# Mutating a minibinder against a Labilibaculum STAS/SEC14 domain-containing protein

The starting design was a helical minibinder of 65 residues that could not be placed reliably on its target, a STAS/SEC14 domain-containing protein from Labilibaculum. Every structure and binding outcome described here was predicted by computation rather than measured.

Target sequence: MPDIYRYSILKDIGLIIQYHQNNITKNKMQQLKSDIINDKDFDPKFGFIVDLRNANINLTEDELLEYGNWVKENVKLKGLMRLVLLTSTPDHVAKTILFTLNENISPLQYKTFSTVEASIRWLNIDNCHLDYVTRAIEKLFVD

Starting binder sequence: MESKKEIAKRMLKELKGMTWDDFFEMGKELLKDKYSDEFLDELFKNVRGMDKEKVFNFILKLLDN

Each candidate was made from the running best, initially the starting design, and compared with it. All mutations were in the binder.

## Binder helices 3 and 4 and their connecting loop

The first candidate carried E42F, exchanging a glutamate in helix 3 for an aromatic residue. Without a settled pose, Glu42 had no assignable contacts. The candidate ranked worse and was dropped. Its placement was also uncertain, leaving no structural explanation for the loss.

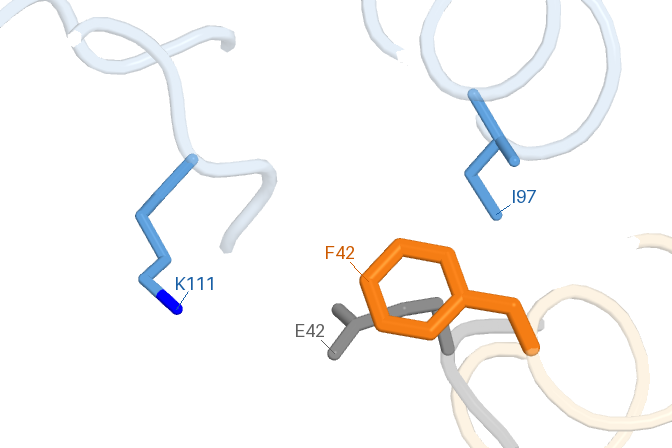
E42F is shown with the old side chain in gray, the new one in orange, and target Ile97 and Lys111 in blue. Dashes in these pictures mark polar contacts in a single prediction; the discussion ignores those that don't recur across predictions.

K45E reversed the charge of Lys45, another helix 3 residue whose contacts were unknown. Predicted affinity was higher, and this became the running best. The binder now had a defined pose, although Glu45 made no consistent contact with the target. Removing a positive charge near target Lys111 may have eased electrostatic repulsion.

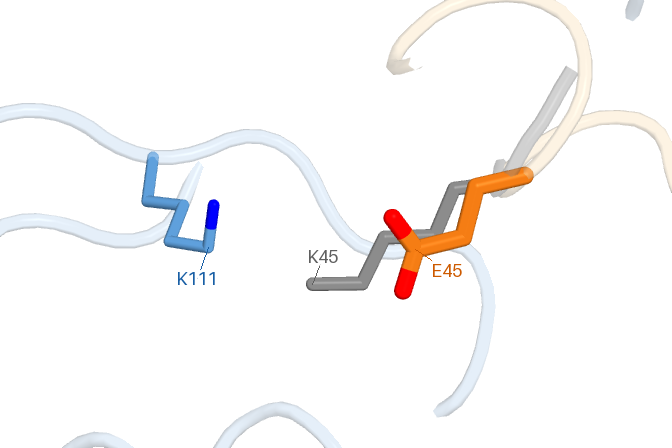
K45E is shown with target Lys111.

M50L altered the loop after helix 3, where Met50 lay against target Ser88, Thr89 and Pro90. The result was a large predicted loss, and methionine stayed. The candidate could no longer be placed reliably. Branched leucine may have fitted less easily than flexible methionine in this version of the binder.

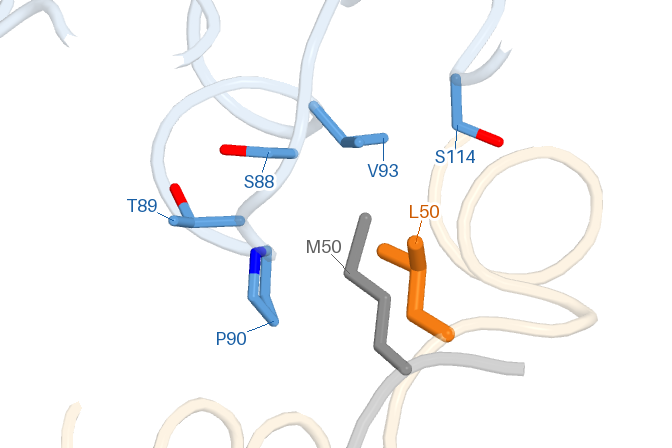
M50L is shown with target Ser88, Thr89, Pro90, Val93 and Ser114.

In helix 4, K54E replaced a lysine that only grazed target Pro90. The mutation was predicted to stabilize the complex and was kept. Glu54 rested against Pro90, suggesting that the carbon portion of its side chain fitted the proline ring better. The charge reversal may also have contributed, though no salt bridge appeared.

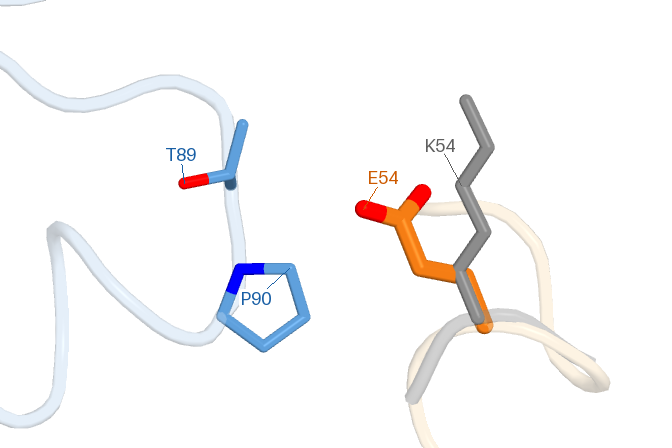
K54E is shown with target Thr89 and Pro90.

L43F enlarged a helix 3 leucine that contacted Val93 and Ala94 on a target helix. This candidate was expected to be a stronger binder and became the running best. Phe43 kept those contacts and also reached target Pro90. Its broad ring probably covered more of the nonpolar patch formed by these small side chains.

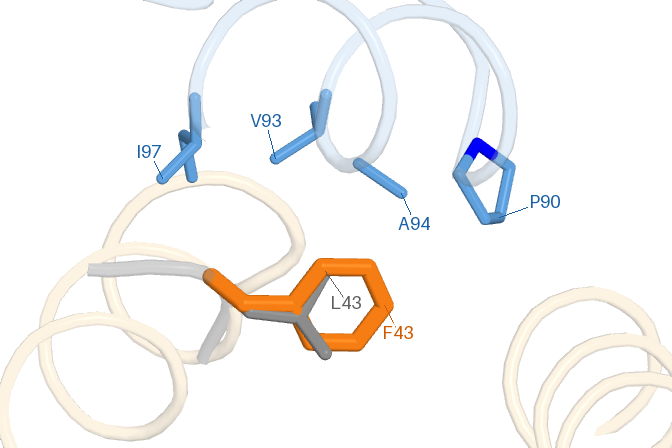
L43F is shown with target Pro90, Val93, Ala94 and Ile97.

## The target helix and its neighboring strand and loops

The next candidate combined E42K, N46G and V47A in helix 3. Glu42 had touched target Ile97 and formed a salt bridge with target Lys111, while Val47 lay against target Pro90 and Val93. Asn46 had contacted target Val93, Thr112 and Phe113, with hydrogen bonds from its side chain to the backbones of Thr112 and Ser114 and from its own backbone to Ser114.

Predicted affinity was lower, and the set was discarded. Lys42 contacted target Ile97 and Leu101 without the salt bridge, Gly46 and Ala47 only brushed the target, and binder Met50 gained contact with target Val93. Lost packing and hydrogen bonds may have been costly in this combination, but no single mutation could be blamed.

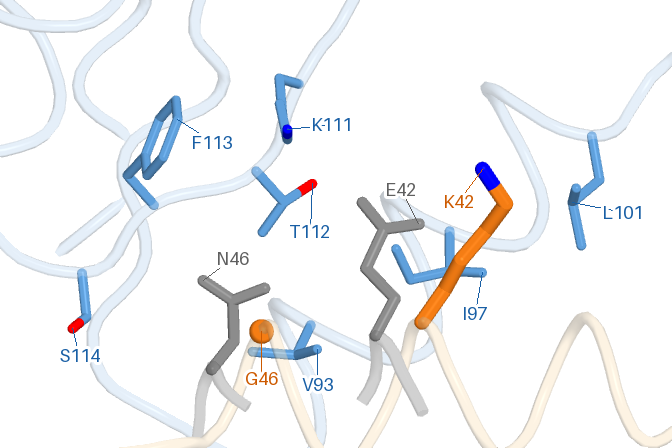
N46G and E42K are shown with target Val93, Ile97, Leu101 and Lys111 through Ser114.

E42K was then combined with R48E and M50L. Glu42 had engaged target Ile97 and Lys111, loop residue Arg48 had no lasting target contact, and Met50 had covered target Ser88 through Pro90. The candidate ranked worse and was set aside. Lys42 again traded the salt bridge for target Leu101, Glu48 stayed free, and Leu50 reached only target Thr89 and Pro90. Binder Asn46 shifted its packing from target Val93 to Ile97 and lost its hydrogen bond to Thr112, along with the one from its own backbone to Ser114. That disturbance may have contributed to the loss.

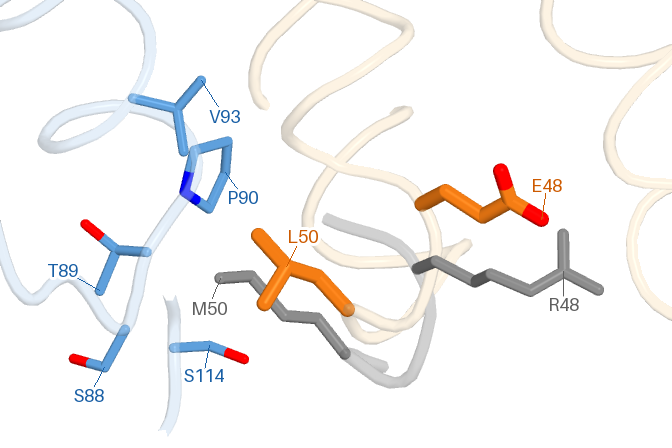
M50L and R48E are shown with target Ser88, Thr89, Pro90, Val93 and Ser114.

M50L was next tried alone, now with Phe43 and Glu54 present, again replacing the methionine on target Ser88, Thr89 and Pro90. It was predicted to destabilize the complex and was not kept. Leu50 touched the same residues, but binder Asn46 lost its hydrogen bonds to target Thr112 and Ser114. The cost therefore seemed indirect, as though leucine at position 50 and asparagine at 46 were hard to accommodate together.

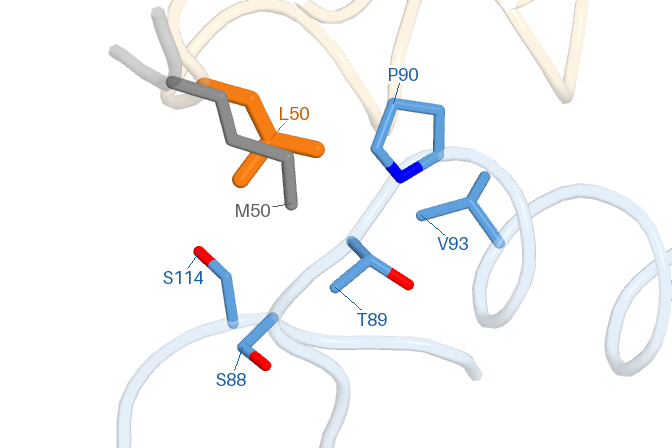
M50L is shown beside target Ser88 through Pro90, Val93 and Ser114.

F43Y, E54V and F58L changed binder residues that all met target Pro90. Phe43 had also covered target Val93 and Ala94, and Phe58, in helix 4, target Asp91 and Ala94. The candidate ranked far worse, leaving the running best unchanged. No reliable pose remained. A hydroxyl added to a nonpolar patch, a shorter side chain at 54 or the loss of a ring at 58 could each have spoiled the fit, but their effects were not separated.

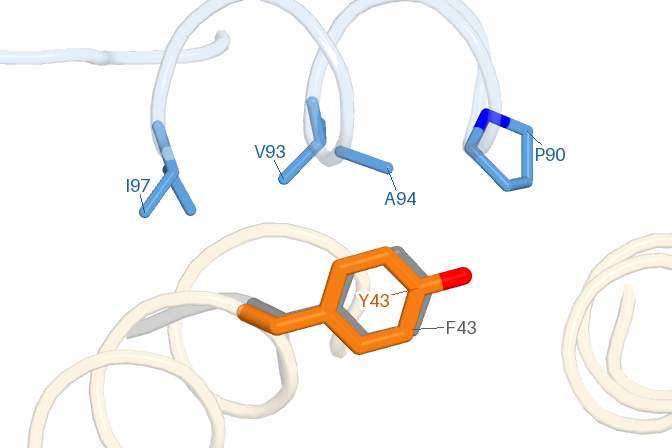
F43Y is shown with target Pro90, Val93, Ala94 and Ile97.

Another candidate joined M26D, N46G and M50L. Met26, in helix 2, had no persistent target contact, Asn46 was hydrogen-bonded to target Thr112 and Ser114, and Met50 lay along target Ser88 through Pro90. The combination gave a predicted gain, and all three mutations were carried forward.

Asp26 stayed off the interface. Gly46 retained the hydrogen bond from its backbone to target Ser114 and added one directly between their backbones. Leu50 reached target Ser114 as well as Ser88 through Pro90, and binder Glu45 now leaned on target Phe113. Having no side chain, glycine may have let the main chains approach while removing the conflict between Asn46 and Leu50. This would explain why N46G and M50L had fared poorly apart, although a contribution from M26D could not be excluded.

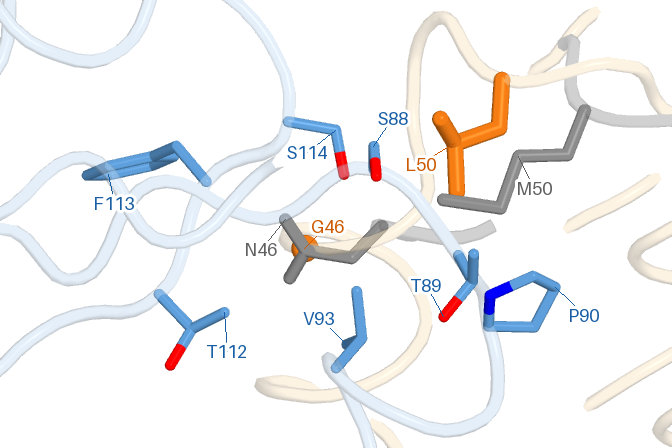
M50L and N46G are shown with target Ser88 through Pro90, Val93 and Thr112 through Ser114.

E45L put a hydrophobic side chain in place of the glutamate resting on target Phe113. The candidate was expected to be a weaker binder, so Glu45 remained. Leu45 still contacted Phe113, but the bond between the backbones of binder Gly46 and target Ser114 disappeared. A negative charge near target Lys111 may have helped hold this end of helix 3 in position, consistent with the earlier K45E result.

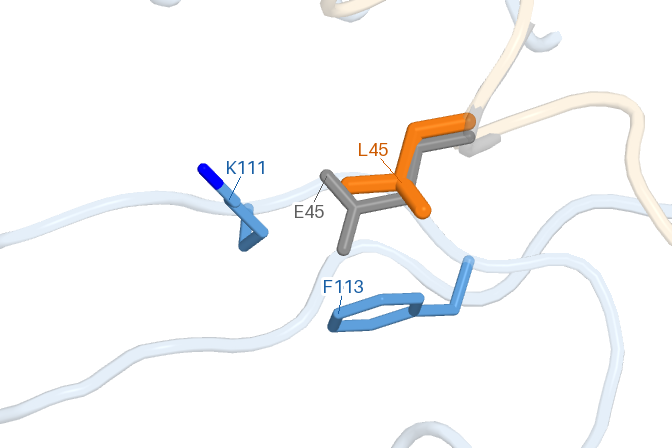
E45L is shown with target Lys111 and Phe113.

L50I moved the branch point of the side chain that touched target Ser88, Thr89, Pro90 and Ser114. Predicted affinity was essentially unchanged, and Leu50 was retained. Ile50 made the same contacts, suggesting that either shape fitted once Gly46 was present.

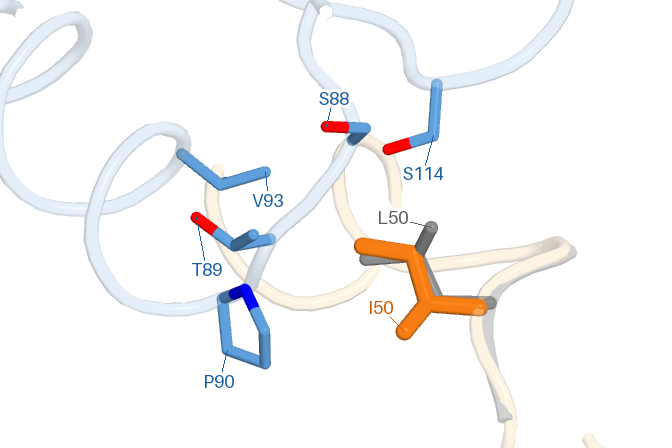
L50I is shown with target Ser88, Thr89, Pro90, Val93 and Ser114.

## The helix 3 face and positions outside the interface

E42K and R48E returned, this time with I59V in helix 4. Glu42 still contacted target Ile97 and paired with Lys111, Arg48 skimmed target Ser114 and Thr115, and Ile59 had no regular target partner. The candidate ranked better and became the running best. Lys42 lay along target Ile97 and Leu101, while Glu48 stayed marginal and Val59 remained outside the interface. The long carbon chain of lysine may have offset the lost salt bridge. However, Lys42 had made the same contacts in two lower-ranked candidates, so these alone did not explain the gain.

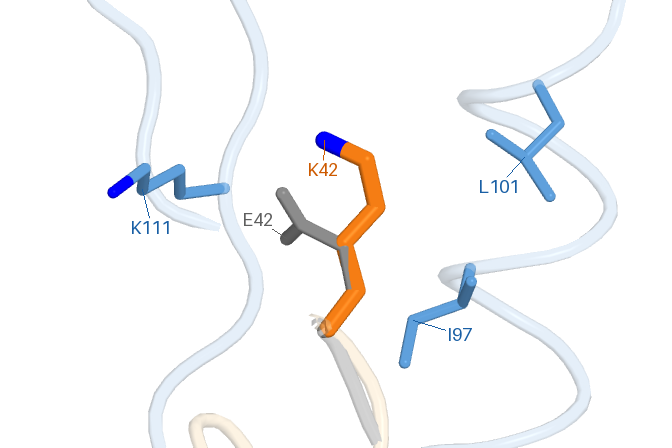
E42K is shown with target Ile97, Leu101 and Lys111.

D64N neutralized an aspartate near the end of helix 4 that had no sustained contact with the target. The candidate ranked about the same and was not adopted. Asn64 likewise found no partner, and binder Val55 lost contact with target Pro90 at no evident cost. The charge at position 64 probably mattered little.

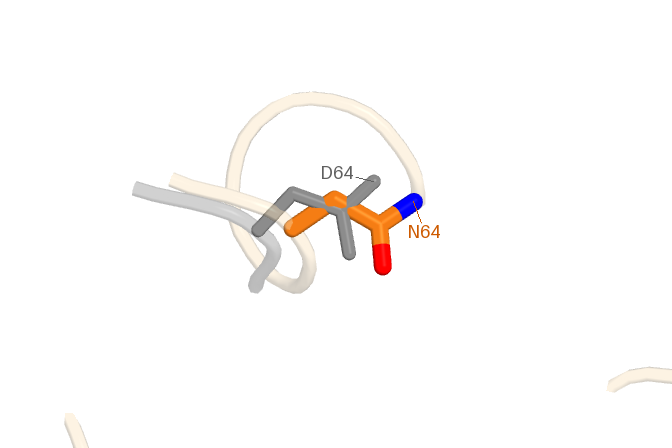
D64N is shown with no target residue near enough to be drawn.

D64N was then combined with F24E in helix 2 and V47A. Of the replaced residues, only Val47 consistently met the target, at Pro90 and Val93. The set was predicted to stabilize the complex and was kept whole. Ala47 made only glancing contact with target Val93 and Ser114, and neither Glu24 nor Asn64 engaged the target, so the contacts offered no clear explanation. Alanine favors helices and may have suited the arrangement around Gly46 and Leu50, but its effect was not isolated.

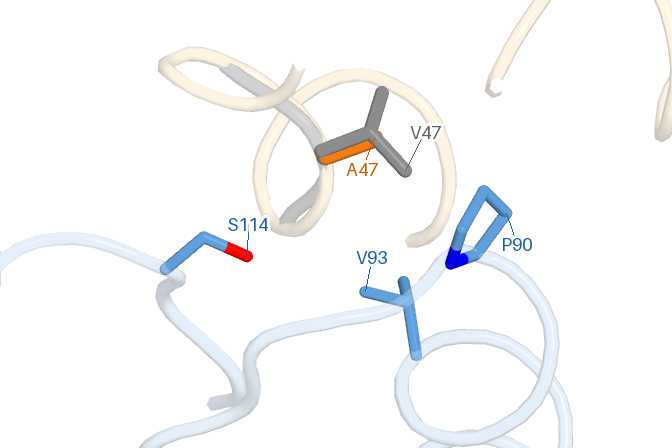
V47A is shown with target Pro90, Val93 and Ser114.

F43I, G46K and A47S were introduced together in helix 3. Phe43 had covered target Pro90, Val93 and Ala94, Gly46 had hydrogen-bonded to target Ser114, and Ala47 had lightly touched target Val93 and Ser114. Predicted affinity was far lower, and none of the mutations was kept. The candidate had no dependable pose. Lysine may have crowded the close backbone approach, isoleucine may have covered less of the nonpolar patch, and serine may have weakened the helix.

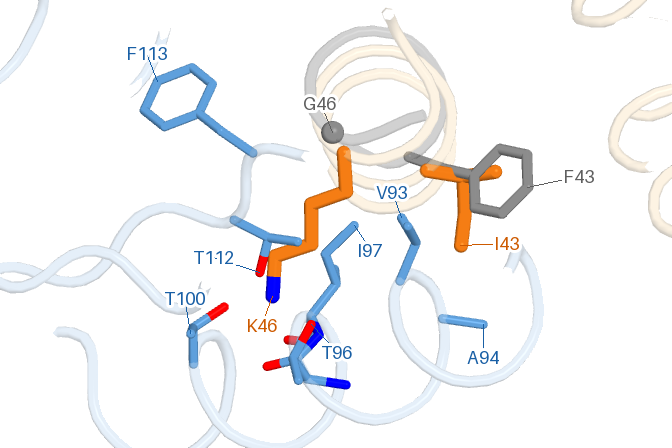
G46K and F43I, overlaid on the earlier design's pose, are shown with target Val93, Ala94, Thr96, Ile97, Thr100, Thr112 and Phe113.

## The interface as a whole

The best design overall was the candidate that added F24E, V47A and D64N. It also inherited K45E, K54E, L43F, M26D, N46G, M50L, E42K, R48E and I59V. It ranked far better than the starting design and had a confidently predicted interface.

Final binder sequence: MESKKEIAKRMLKELKGMTWDDFEEDGKELLKDKYSDEFLDKFFEGAEGLDKEEVFNFVLKLLNN

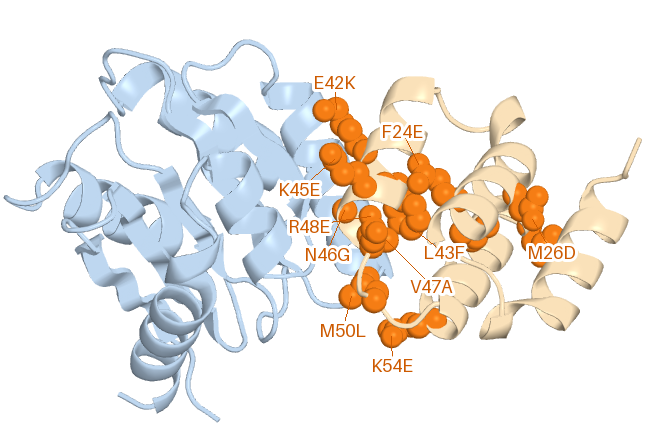
The whole final complex is shown with the target in pale blue, the binder in pale orange, and side chains that differ from the start as orange spheres.

The predictions favored broad nonpolar coverage of the target helix from Pro90 to Leu101. Binder Phe43 covered target Pro90, Val93 and Ala94, with its advantage over leucine supported by a single mutation. Binder Glu54, Val55 and Phe58 also gathered around Pro90, and glutamate was preferred to lysine at 54. Farther along, binder Phe39 lay on target Ala94, Ile97, Leu98 and Leu101, joined by binder Lys42 at Ile97 and Leu101 and binder Glu38 at Leu101. Positions 38, 39 and 55 were never varied, so their preferences remained untested.

Beside that helix, the predictions favored an acidic residue at binder position 45, where glutamate ultimately rested on target Phe113 and formed a salt bridge with target Lys111. They also favored glycine at 46, hydrogen-bonded through its backbone to target Ser114, together with leucine or isoleucine at 50 against the target's Ser88 and Ser114 loops.

The predictions argued against lysine or leucine at binder position 45, Leu50 alongside Asn46 and, in the starting design, phenylalanine at 42. They strongly disfavored both combinations that replaced Phe43, one with smaller residues at 54 and 58 and the other with lysine at 46 and serine at 47. Because several mutations appeared in both predicted losses and predicted gains, neighboring positions, especially 46 and 50, were best judged together.